Designing an antibody against the Sin1 CRIM domain

How can an antibody grip a surface that mixes acidic loops, basic strand residues and exposed proline and tyrosine rings? Burying a charge costs it its water, so it needs a polar partner, while rings generally suit nonpolar neighbors. This is the problem posed by the CRIM domain of Drosophila melanogaster stress-activated map kinase-interacting protein 1 (Sin1). All structures and outcomes here are computed, not measured.

Target sequence: QSQLTEQLAKSPKQAQNRFIEFARFDGTSQVGMQTKRINVFLNMLPEPDRNYPLKICVVATAKIQEVIGFVCYRTSLQYPDVPLKSLQHYALYMTEDNDDMEDFPPLDNREPCSKFGFSQLTLAER

Starting antibody Fv: VH: QVQLVQSGAEVKKPGASVKVSCKAFGYTFTSYLIHWVRQAPGQGLEWVGWIYPKNGEARYAQKFQGRVTMTRDTSISTAYMELSRLRSDDTAVYYCARFYPKGIEALDSWGQGTMVTVSS VL: DIQMTQSPSSVSASVGDRVTIACQASQYIFDSLNWYQQRPGKAPQLLIYKASTLHSGVPSRFSGSGSGTDFTLTINSLQPEDFATYYCQQSLQLLTTFGGGTKLEIK

Numbering runs sequentially along each chain, and antibody residues are marked heavy or light. Initially, heavy L33, W50, Y52 and E57 surround target P48, while heavy L33, F99, P101 and light L94 meet target Y52. Heavy K54, R59, K102 and E105 form salt bridges with target E47, D49, D99 and K55, respectively. This design begins as the current lead, which each step edits and is compared with.

Step 1. What follows from F to M at heavy position 99, D to Y at light position 31 and Q to Y at light position 93?

Result: A large predicted loss. Heavy F99 rests on target Y52, whereas light D31 and Q93 only graze target K55 and Q78. The variant cannot be placed reliably, so its contacts offer no explanation.

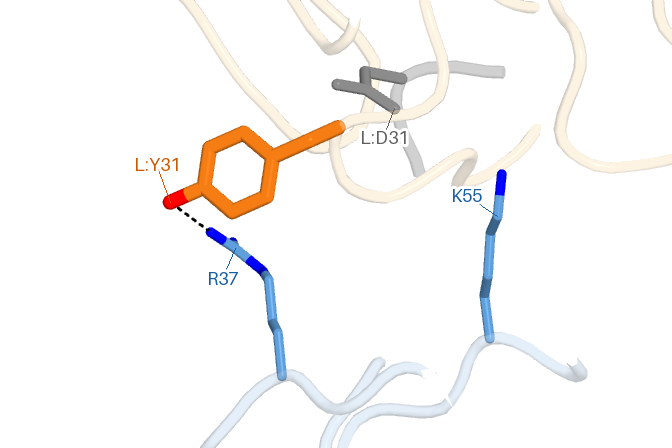
D to Y at light position 31 near target R37 and K55, with the old side chain gray, the new orange and the target blue. Dashes in these pictures mark polar contacts in a single prediction; a bond that most other predictions lack is treated as absent in the text.

Step 2. What about F to I at heavy position 99 with L to Y at light position 94?

Result: The pair is computed to be highly unfavorable. Both original side chains lie against target Y52. Reshaping them may spoil the fit around that ring, though no dependable structure emerges to confirm it.

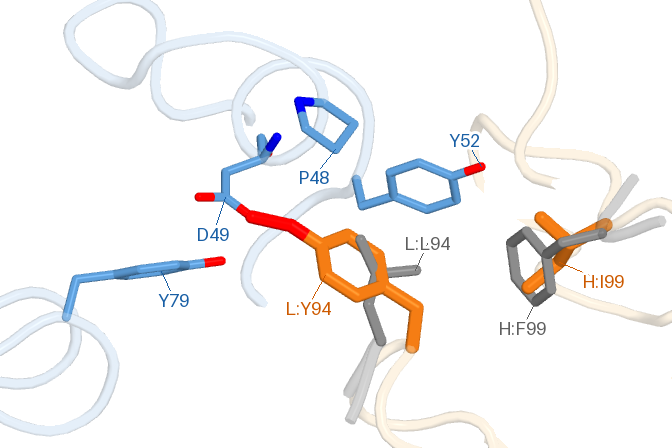
L to Y at light position 94 and F to I at heavy position 99, with target P48, D49, Y52 and Y79.

Step 3. How do F to L at heavy position 99, P to Y at heavy position 101 and S to D at light position 32 fare?

Result: The variant is less likely to bind, by the model. Both heavy positions still touch target Y52, and light 32 trades its hydrogen bond to target K55 for a salt bridge. However, light K50 now sits near that same lysine, and repulsion may offset the new pairing.

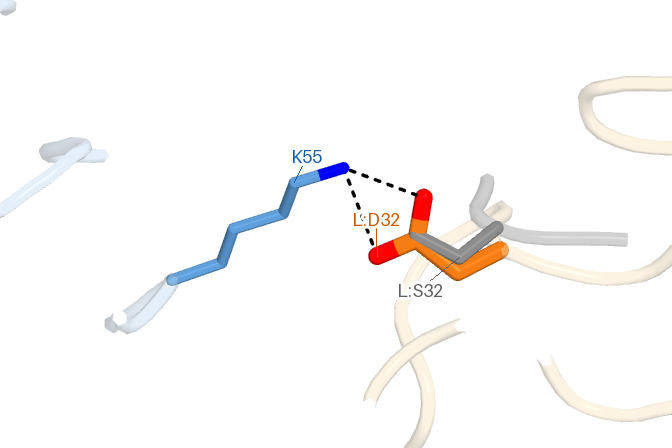
S to D at light position 32, with target K55.

Step 4. What happens with W to F at heavy position 50, Y to L at heavy position 52, F to E at light position 30 and S to W at light position 32?

Result: Predicted binding falls sharply. The original heavy rings cover target P48, light F30 spans target R37, K55, I56 and C57, and light S32 hydrogen-bonds to target K55. The new binding geometry is uncertain, and no single edit can be blamed.

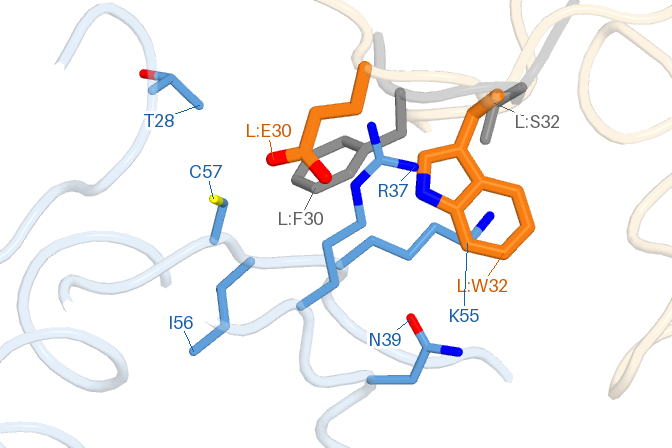
F to E at light position 30 and S to W at light position 32, with target R37, K55, I56 and C57.

Step 5. What comes of L to N at heavy position 33 plus, in the light chain, S to D at position 32, L to Y at position 92 and Q to N at position 93?

Result: A large predicted loss, with no trustworthy arrangement of the complex. In the current lead, light S32 and L92 contact target K55, and heavy L33 touches target P48 and Y52. Polar asparagine may suit those rings poorly, but its effect is not isolated.

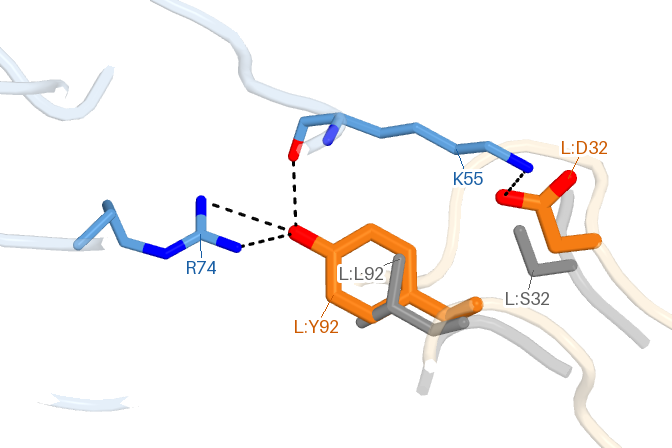
L to Y at light position 92 and S to D at light position 32, with target K55 and R74.

Step 6. How does R to N at heavy position 59 do alongside L to Y at light position 94?

Result: Binding is far less likely, by the model, which settles on no clear placement. Neutral asparagine cannot reproduce the salt bridge to target D49. Light Y94 also appears in step 2, hinting that it fits poorly beside target Y52.

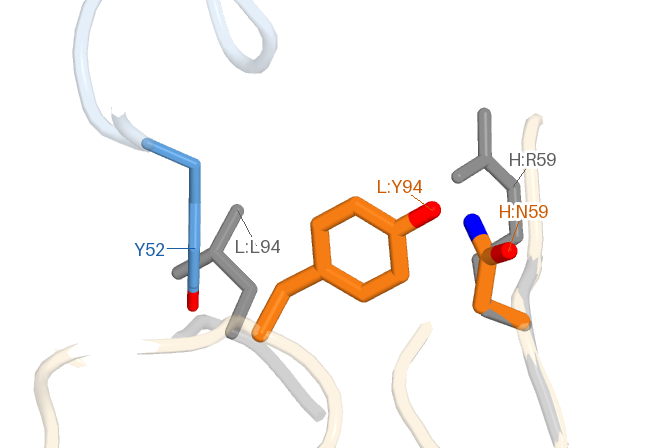
L to Y at light position 94 and R to N at heavy position 59, with target Y52 and the old binder overlaid on the new pose.

Step 7. What is the effect of L to W at heavy position 33 and L to F at light position 94?

Result: The edits are computed to be unfavorable. Light F94 keeps contact with target Y52, but heavy W33 leaves it for target N51 while still touching P48. Heavy P101 also loses target Y52, and light S32 its hydrogen bond to target K55. The extra bulk may displace neighbors, despite new hydrogen bonds elsewhere.

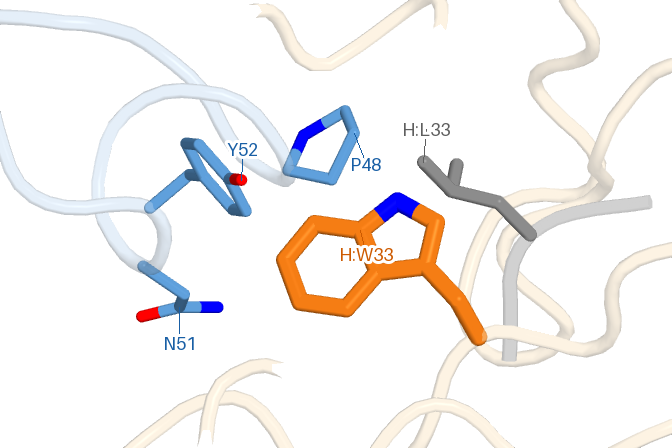
L to W at heavy position 33, with target P48, N51 and Y52.

Step 8. What about E to T at heavy position 57, L to Y at light position 92 and Q to T at light position 93?

Result: A large predicted gain, making this the current lead. Like leucine, light Y92 lies against target K55, but it adds hydrogen bonds to that residue's backbone and to target R74. Heavy 57 still meets target P48, and light 93 still grazes target Q78. The new bonds plausibly help, as might removing a negative charge near the target's acidic loop.

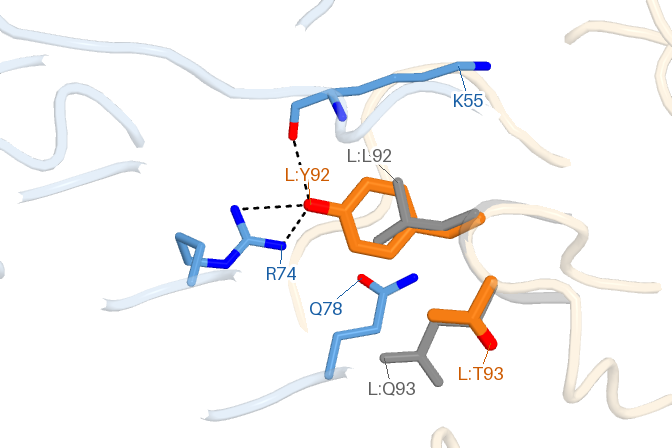
L to Y at light position 92 and Q to T at light position 93, with target K55, R74 and Q78.

Step 9. What follows from T to Y at heavy position 57 and Y to D at light position 92?

Result: The pair is computed to be slightly favorable and is carried forward. Heavy Y57 reaches target P46 as well as P48, while light D92 gives up the tyrosine's hydrogen bonds. Target Y52 loses heavy L33 and P101 but gains hydrogen bonds with heavy E105 and light S91. The additions may narrowly outweigh the losses.

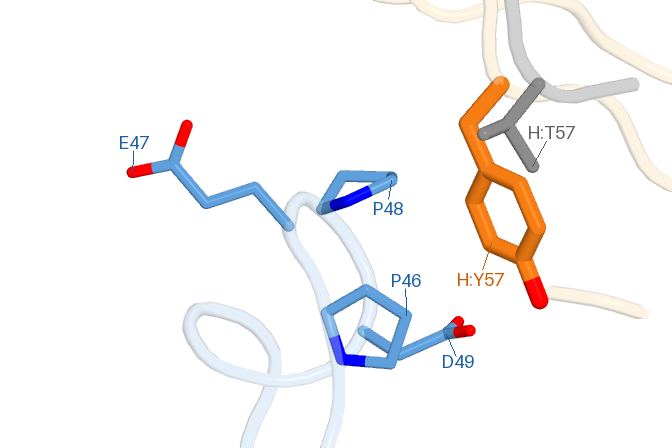
T to Y at heavy position 57, with target P46 through D49.

Step 10. How do Y to L at heavy position 57, F to L at heavy position 99 and T to Q at light position 93 fare?

Result: Predicted binding is essentially unchanged, so the current lead stays. Heavy L57 only skims the target prolines, but heavy L99 retains target Y52 and light Q93 retains target Q78. Added contacts from heavy L33 and K102 to target Y52 may compensate for lost packing and hydrogen bonds.

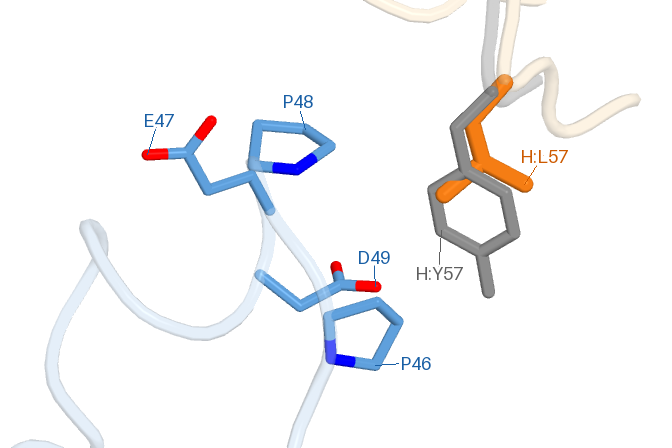
Y to L at heavy position 57, with target P46 through D49.

Step 11. What happens with N to K at heavy position 55 plus, in the light chain, S to F at position 91, D to Q at position 92 and T to F at position 93?

Result: A large predicted loss. Heavy 55 loses its hydrogen bond to the target E47 backbone, light 91 its backbone hydrogen bonds with target Y52 and K55, and heavy Y57 its proline contacts. Light Q92 merely brushes target R74. Light F93 spreads over target L54, Q78 and Y79, apparently too little compensation.

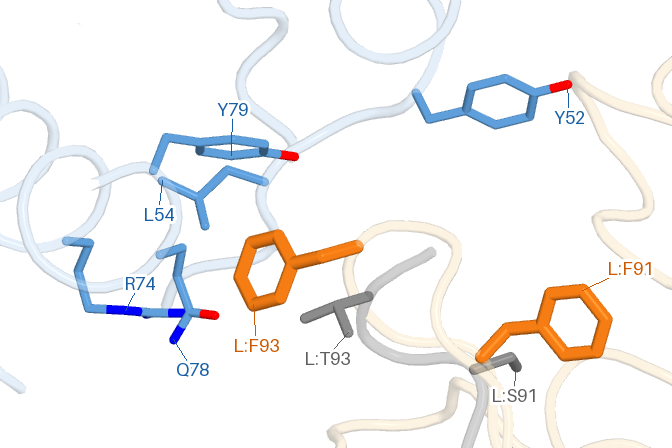
T to F at light position 93 and S to F at light position 91, with target Y52, L54, Q78 and Y79.

Step 12. What comes of the heavy edits Y to L at position 57, F to L at position 99 and P to Y at position 101?

Result: The variant is slightly less likely to bind, by the model. Heavy Y101 gains target Y52, but both leucines make only glancing contact, and heavy R59 loses its salt bridge to target D49. A regained bridge between heavy K102 and target D99 may soften the loss.

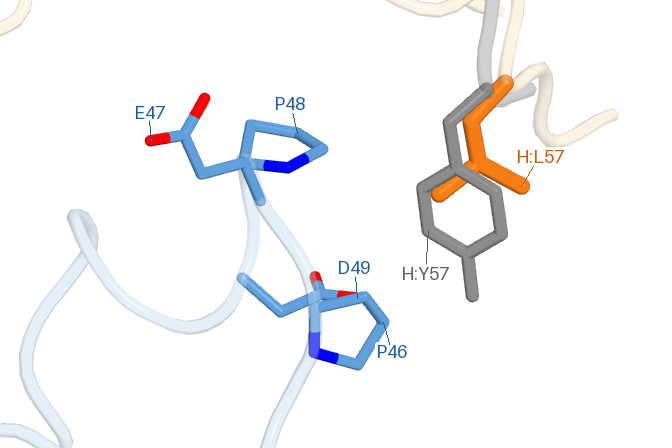
Y to L at heavy position 57, beside target P46, E47, P48 and D49.

Step 13. What is the effect of E to V at heavy position 105 and F to Q at light position 30?

Result: Together they are computed to be highly unfavorable. Valine still touches target Y52 but forfeits the hydrogen bond to it and the salt bridge to target K55. Glutamine scarcely reaches the strand surface that phenylalanine covers. Either loss could be responsible.

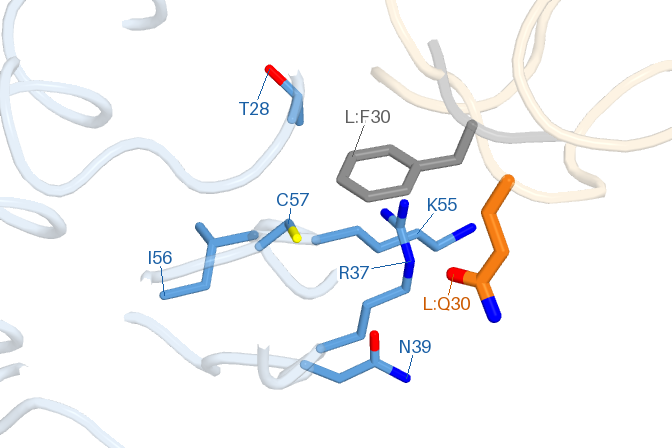
F to Q at light position 30, with target R37, N39, K55, I56 and C57.

Step 14. What about D to Y at light position 92 plus, in the heavy chain, Y to T at position 57, Y to V at position 100 and P to S at position 101?

Result: A slight predicted gain, and all four edits are kept. Light Y92 recovers its hydrogen bonds to target R74 and the K55 backbone, and heavy S101 meets target Y52. These may just outweigh heavy 57 losing target P46 and the hydrogen bonds lost by heavy E105 and light S91. Heavy 100 has no stable target contact either way.

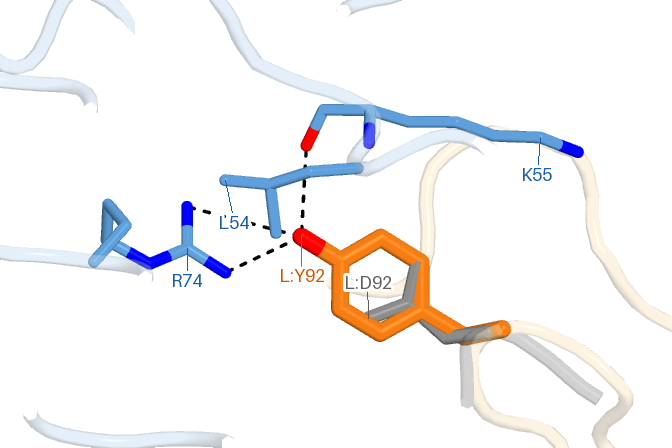
D to Y at light position 92, with target L54, K55 and R74.

The step 14 design is the best overall, far more likely to bind than the start, by the model. It differs from the start by heavy T57, V100 and S101 and light Y92 and T93.

Final antibody Fv: VH: QVQLVQSGAEVKKPGASVKVSCKAFGYTFTSYLIHWVRQAPGQGLEWVGWIYPKNGTARYAQKFQGRVTMTRDTSISTAYMELSRLRSDDTAVYYCARFVSKGIEALDSWGQGTMVTVSS VL: DIQMTQSPSSVSASVGDRVTIACQASQYIFDSLNWYQQRPGKAPQLLIYKASTLHSGVPSRFSGSGSGTDFTLTINSLQPEDFATYYCQQSYTLLTTFGGGTKLEIK

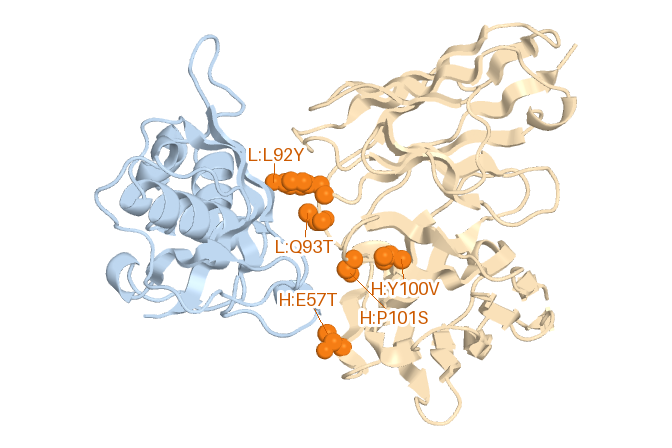
The final complex, with the target pale blue, the binder pale orange and side chains that differ from the start as orange spheres.

The predictions favor nonpolar cover for the target's rings: heavy L33, W50 and Y52 around target P48, and heavy F99 and light L94 against target Y52. They favor keeping charge partners, with heavy K54 and R59 facing target E47 and D49 and heavy E105 facing target K55. Along the strands, they favor aromatic light F30 and hydrogen bonding from light S32 and Y92. Heavy 57 accepts threonine or tyrosine, and light 92 accepts aspartate when heavy 57 is tyrosine.

Although no edit is tested alone, the predictions disfavor combinations that put bulky rings at heavy 33 or light 91 and 94, make light 30 polar, or remove the polar contacts of heavy N55, R59 and E105.